Q: The target is release factor glutamine methyltransferase from Brevibacterium: MPKLDELVARRVAGEPLEQIVGWVDVAGLRLSVRPGVFVPRQRTALLAAHAVAVTRRMLDPQGNGARTTACSNSDADRPVVLEAFSGVGPVASVVASLVPGVEIHVGDAQAEAVRCAVENVERCIQSGDSAHAGESTQAGGSEQANESGTTVSGHVLDCLHGLPHTLRHSVSVIAAVPPYVPETAADFLPHEALDFEPSSALFGGSDGLDLIRRLITESLDWLAPDGLLLIELGRGQVAGAAGFAAEQGLEARSHLGEGDQTVVLELRRRN

The starting binder is a nanobody, numbered sequentially along its chain: DVQLQASGGGSVQAGGSLRLSCVASQNISSFNLMGWYRQVPGSQRERVALILYDVPFFAGSVEGRFTISRDNAKNSIYLQMNNLKPEDSAVYYCRAYRGGDYWGQGTQVTVSS

Where does it sit?

A: Nothing here is measured in a lab; structures and outcomes alike are computed. CDR2 lies against helical target residues, including Ala49, Val52, Arg56 and Leu98. CDR3 meets the target's Asp25 to Gly28 stretch, and the framework reaches its Ser97, Asp129 and Ala131.

Q: Rate the binder mutations Tyr53Phe+Gly100Tyr as positive, negative or null for affinity.

A: Negative, by prediction. Tyr53 rests against target Ala45 and Leu46, while Gly100 grazes target Asp25. The design removes a hydroxyl and adds a bulky ring, but cannot be placed reliably, so the cause is unclear.

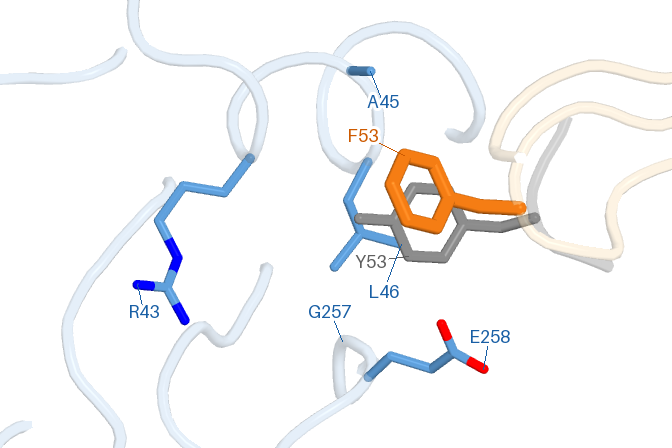
Tyr53Phe, with the old side chain gray, the new one orange, and target residues including Ala45, Leu46 and Glu258 blue. Throughout, dashed lines are the polar contacts of just the one model drawn; the description keeps to bonds found in a majority of the models.

Q: Does binding get worse or better with Phe57Met?

A: Worse, the prediction says. Phe57 covers target Ala49, Val52, Arg56 and Leu98. Flexible methionine may fill that patch less well, though there is no dependable pose to show it.

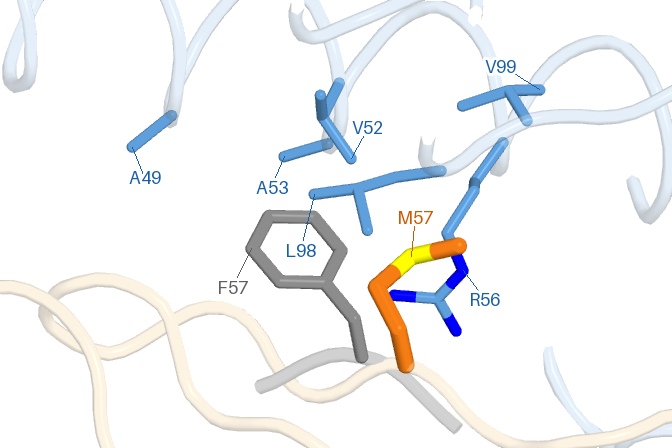
Phe57Met beside target Ala49, Val52, Arg56 and Leu98.

Q: Does Phe57Ile impair binding?

A: No, predicted binding is about the same. Isoleucine keeps only target Val52 and Leu98, suggesting that a branched hydrophobic side chain can stand in for the ring.

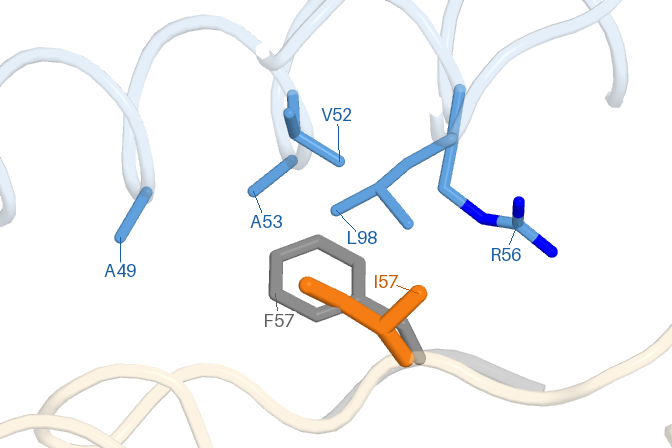
Phe57Ile beside target Val52, Arg56 and Leu98.

Q: What would you anticipate from Pro56Ile+Phe57His?

A: A large predicted improvement, making this the parent sequence. Pro56 has no lasting contact, whereas the Ile56 backbone hydrogen-bonds to target Arg56. His57 stays against target Leu98 and hydrogen-bonds to Arg56 and Asp129, so a polar ring seems to suit this partly charged patch. The binder also shifts, losing its Glu63 salt bridge to target Arg56. Neither mutation can take sole credit.

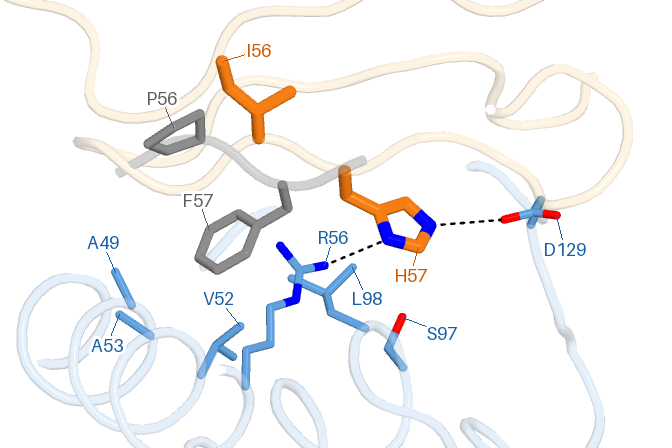
Pro56Ile+Phe57His beside target Arg56, Leu98 and Asp129.

Q: State how Ser29Tyr alters the interaction.

A: It leaves the modelled interaction essentially unaltered. Ser29, in CDR1, only brushes target Glu258, and tyrosine finds no steady partner.

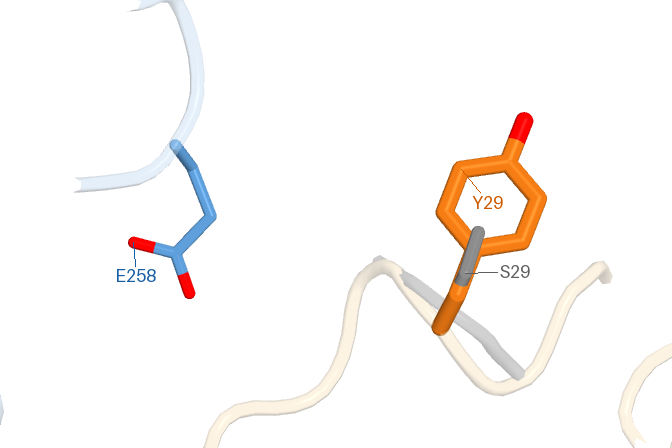
Ser29Tyr near target Glu258.

Q: How do you rate His57Ser for affinity?

A: Strongly negative, as computed. The short serine hardly reaches target Arg56 and Leu98, and histidine's hydrogen bonds disappear. Those from binder Ile56 to target Arg56 and binder Arg47 to target Ser97 go too, suggesting that the ring supports nearby contacts.

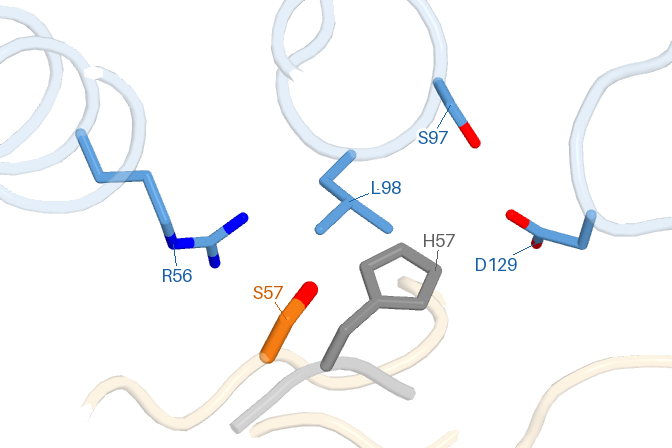
His57Ser beside target Arg56, Ser97, Leu98 and Asp129.

Q: Is binding worse or better with Tyr97His+Asp101Ser?

A: Better in the prediction, and this becomes the parent sequence. In CDR3, Tyr97 hydrogen-bonds to target Gln42 and the Asp25 backbone; the smaller histidine instead nestles against Asp25, Ala27 and Gly28. Ser101 makes no steady contact but removes a negative charge near target Asp25. Closer fit, reduced repulsion or both could be responsible.

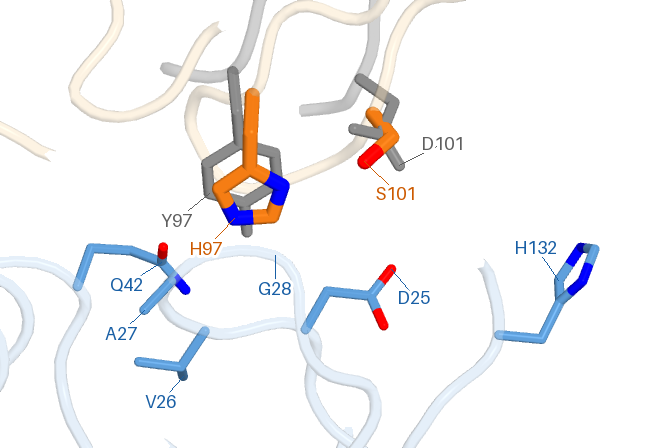
Tyr97His+Asp101Ser beside target Asp25, Ala27, Gly28 and Gln42.

Q: Does Asn32Ser+His57Ser impair binding?

A: Yes, predicted binding is severely impaired. Position 32, in CDR1, only skims the target either way. Ser57 keeps a hydrogen bond to target Arg56 but loses Asp129 and Leu98, echoing the decline with His57Ser alone.

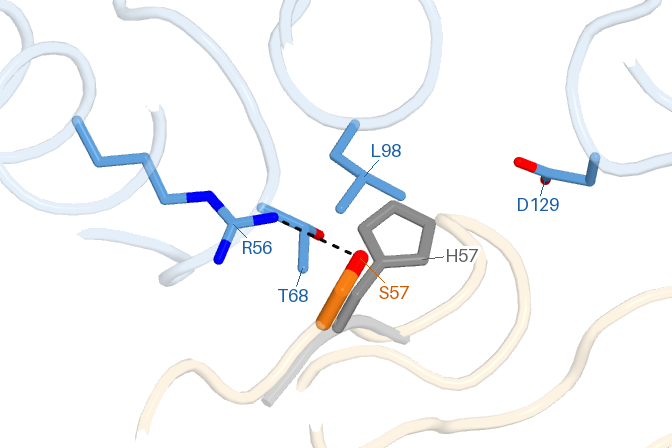
His57Ser beside target Arg56, Leu98 and Asp129.

Q: What outcome would you expect from Phe58Tyr+Gly100Arg?

A: Essentially no predicted change. Neither position holds a target contact before or after, so the added hydroxyl and positive charge apparently go unused.

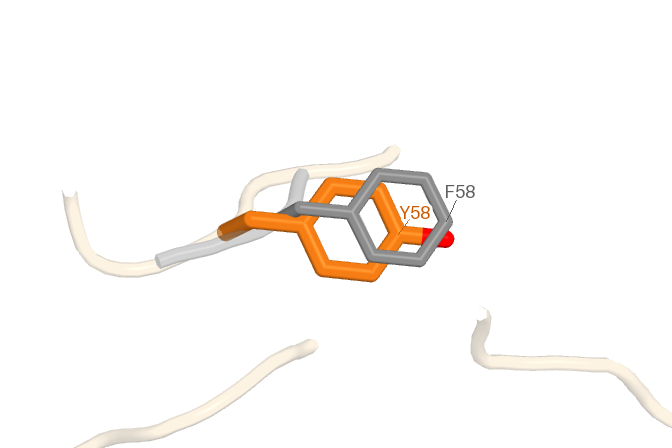
Phe58Tyr, with no target residue close enough to draw.

Q: How does Leu50Tyr+Val55Ala alter the interaction?

A: The computed interaction is greatly diminished. In CDR2, Leu50 just reaches target Leu98, and Val55 sits against target Ala49 and Val52. Tyrosine might crowd the interface while alanine leaves a gap, but the design's placement is too uncertain to tell.

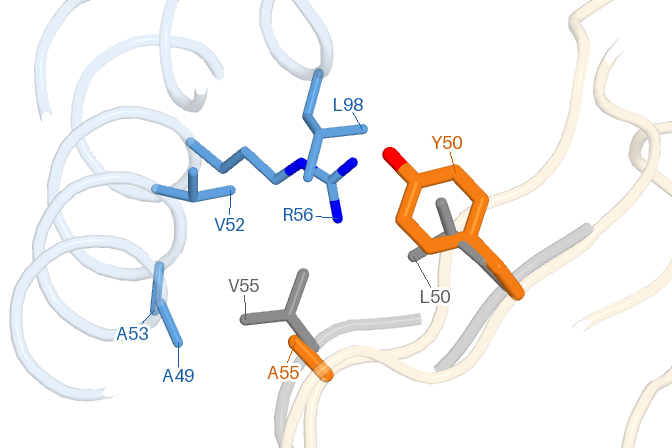
Leu50Tyr+Val55Ala laid onto the parent sequence's pose, beside target Ala49, Val52 and Leu98.

Q: Is Asp54Glu positive, negative or null for affinity?

A: Null, by prediction. Although it lies in CDR2, position 54 engages the target with neither the shorter acid nor the longer one.

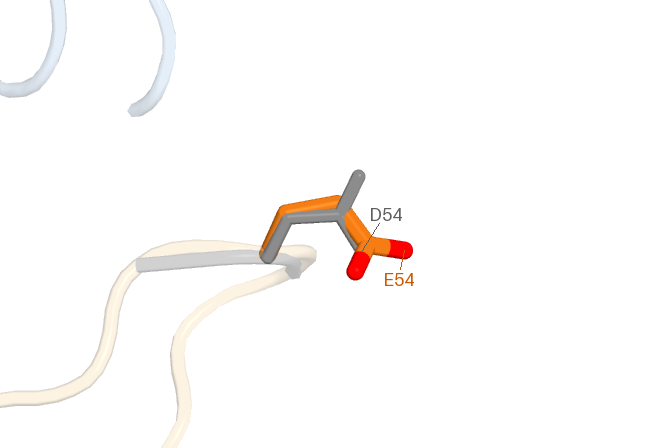
Asp54Glu, with no target residue within drawing range.

Q: Does binding get worse or better with Arg95Met+His97Tyr?

A: It is expected to get worse. Arg95, in CDR3, lies against target Gly28 and hydrogen-bonds to its backbone; methionine does neither. Tyr97 bonds to the backbone of target Asp25 and Ala27, and binder Leu33 and Ser101 gain contacts, but these apparently do not compensate.

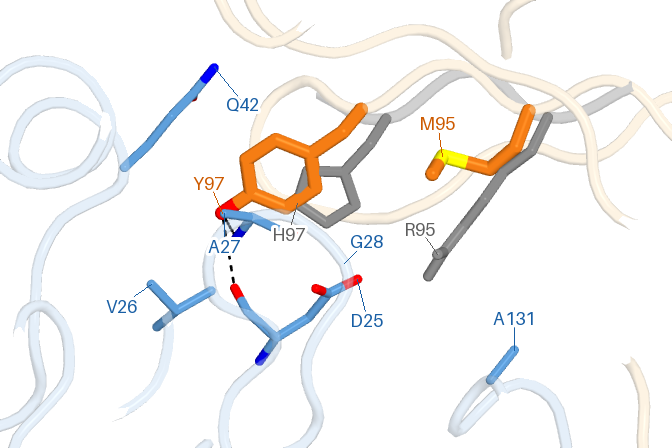
Arg95Met+His97Tyr beside target Asp25, Val26, Ala27 and Gly28.

Q: Does Met34Val impair binding?

A: No, it improves predicted binding and joins the parent sequence. Neither side chain at this CDR1 position steadily touches the target, yet binder His97 gains hydrogen bonds to the backbone of target Ala27 and Gly28. Valine may act indirectly, by adjusting how CDR3 sits.

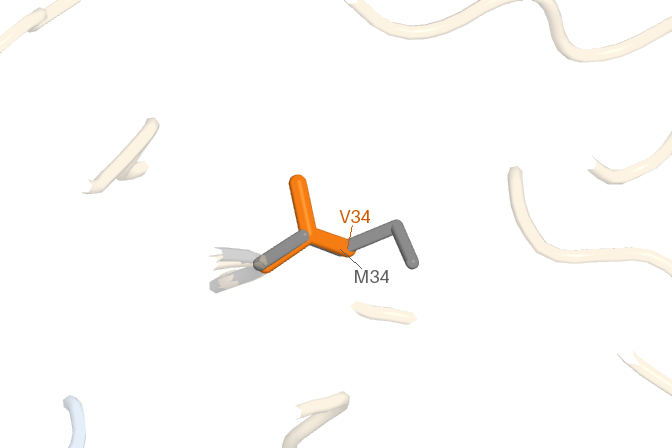
Met34Val, with no target residue near enough to show.

Q: What would you anticipate from Arg95Phe+Gly99Phe?

A: A steep predicted decline. Phe95 loses arginine's hold on target Gly28, and Phe99 leans on target Gln42 where glycine makes a backbone hydrogen bond. Binder His97 also loses target Ala27. Hydrophobic rings seem poor substitutes for these polar links, though the two effects cannot be separated.

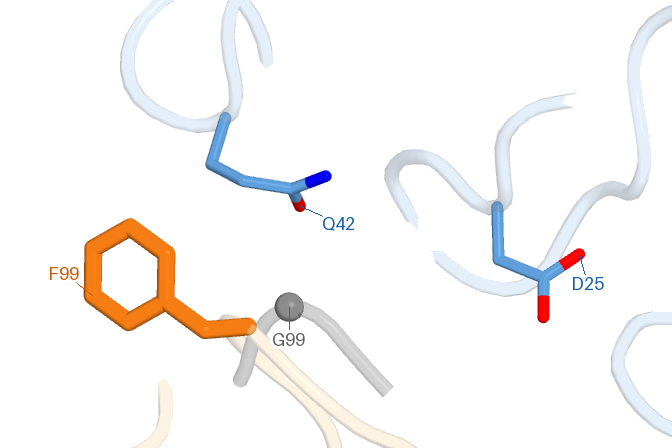
Gly99Phe beside target Asp25 and Gln42.

Q: State how Asn32Gly+Arg95Tyr alters the interaction.

A: The modelled interaction is much diminished. Gly32 gives up only glancing contacts, while Tyr95 grazes target Gly28 without a hydrogen bond. Despite some new contacts elsewhere, binder Leu52 loses target Ala27 and binder Tyr53 loses target Glu258. Removing arginine is a plausible cause, but glycine could also loosen CDR1.

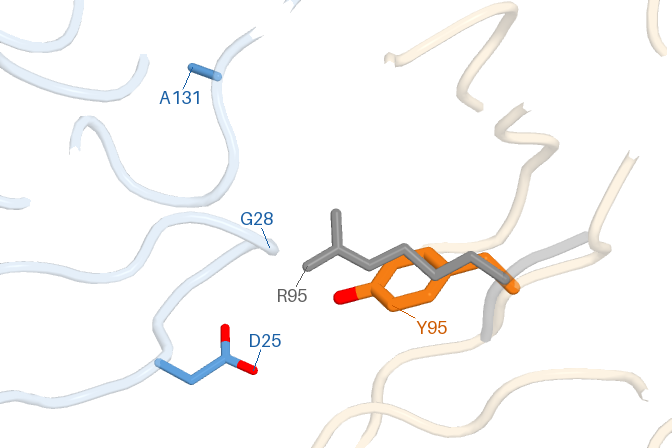
Arg95Tyr beside target Asp25, Gly28 and Ala131.

Q: Rate His57Asp for affinity.

A: Strongly negative, in the prediction. Aspartate forms a salt bridge with target Arg56 but gives up histidine's packing against Leu98. Binder Arg47 also loses target Ser97, and binder Val55 loses target Val52. Pairing charges appears insufficient to replace the ring.

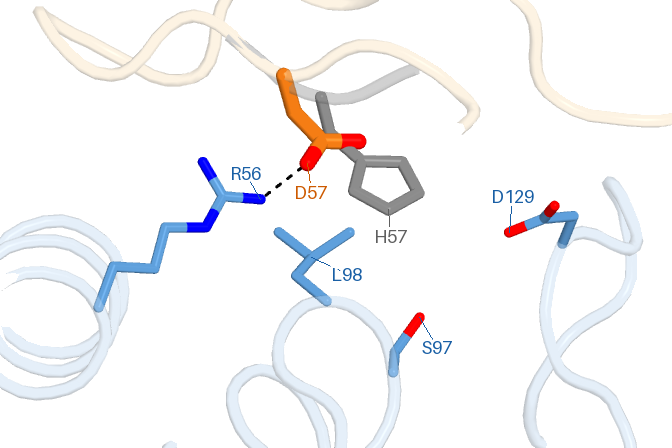
His57Asp beside target Arg56, Ser97, Leu98 and Asp129.

Q: Which design is best overall?

A: The one carrying Met34Val+Pro56Ile+Phe57His+Tyr97His+Asp101Ser, which has a confidently modelled interface and is predicted to bind far better than the start: DVQLQASGGGSVQAGGSLRLSCVASQNISSFNLVGWYRQVPGSQRERVALILYDVIHFAGSVEGRFTISRDNAKNSIYLQMNNLKPEDSAVYYCRAHRGGSYWGQGTQVTVSS

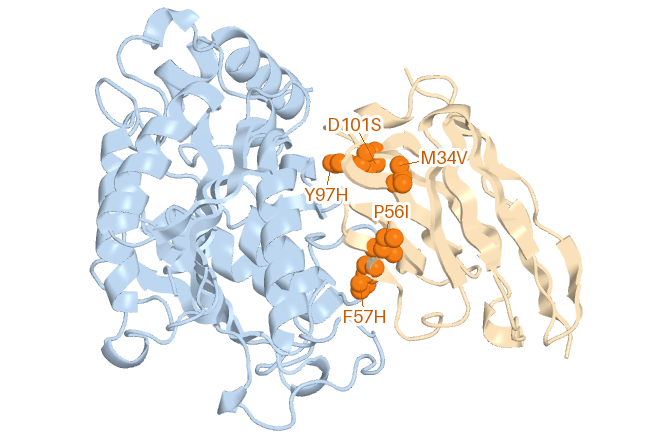
The final complex, with the target pale blue, the binder pale orange and the mutated side chains as orange spheres.

Q: What does this target want from a binder?

A: The predictions favor hydrophobic CDR2 side chains against the target's helical surface, here Leu52, Tyr53 and Val55, followed by the Ile56 and His57 pair. Position 57 seems to need packing against target Leu98, which histidine combines with a hydrogen bond to target Arg56. Serine and aspartate fall far short of histidine, and methionine falls short of phenylalanine. The framework's Tyr37, Arg45 and Arg47 add contacts around target Ser97, Asp129 and Ala131.

In CDR3, they favor hydrogen bonds from Arg95 and His97 to the target backbone at Ala27 and Gly28, and from the Gly99 backbone to target Gln42. Neutral Ser101, introduced with His97, is favored too, as is Val34 away from the contact surface. Replacing Arg95 looks risky, although every such design also carries a second mutation, and so does enlarging Leu50 while shrinking Val55. The mutations at binder positions 29, 54 and 58, which make no steady contact, offer no predicted gain.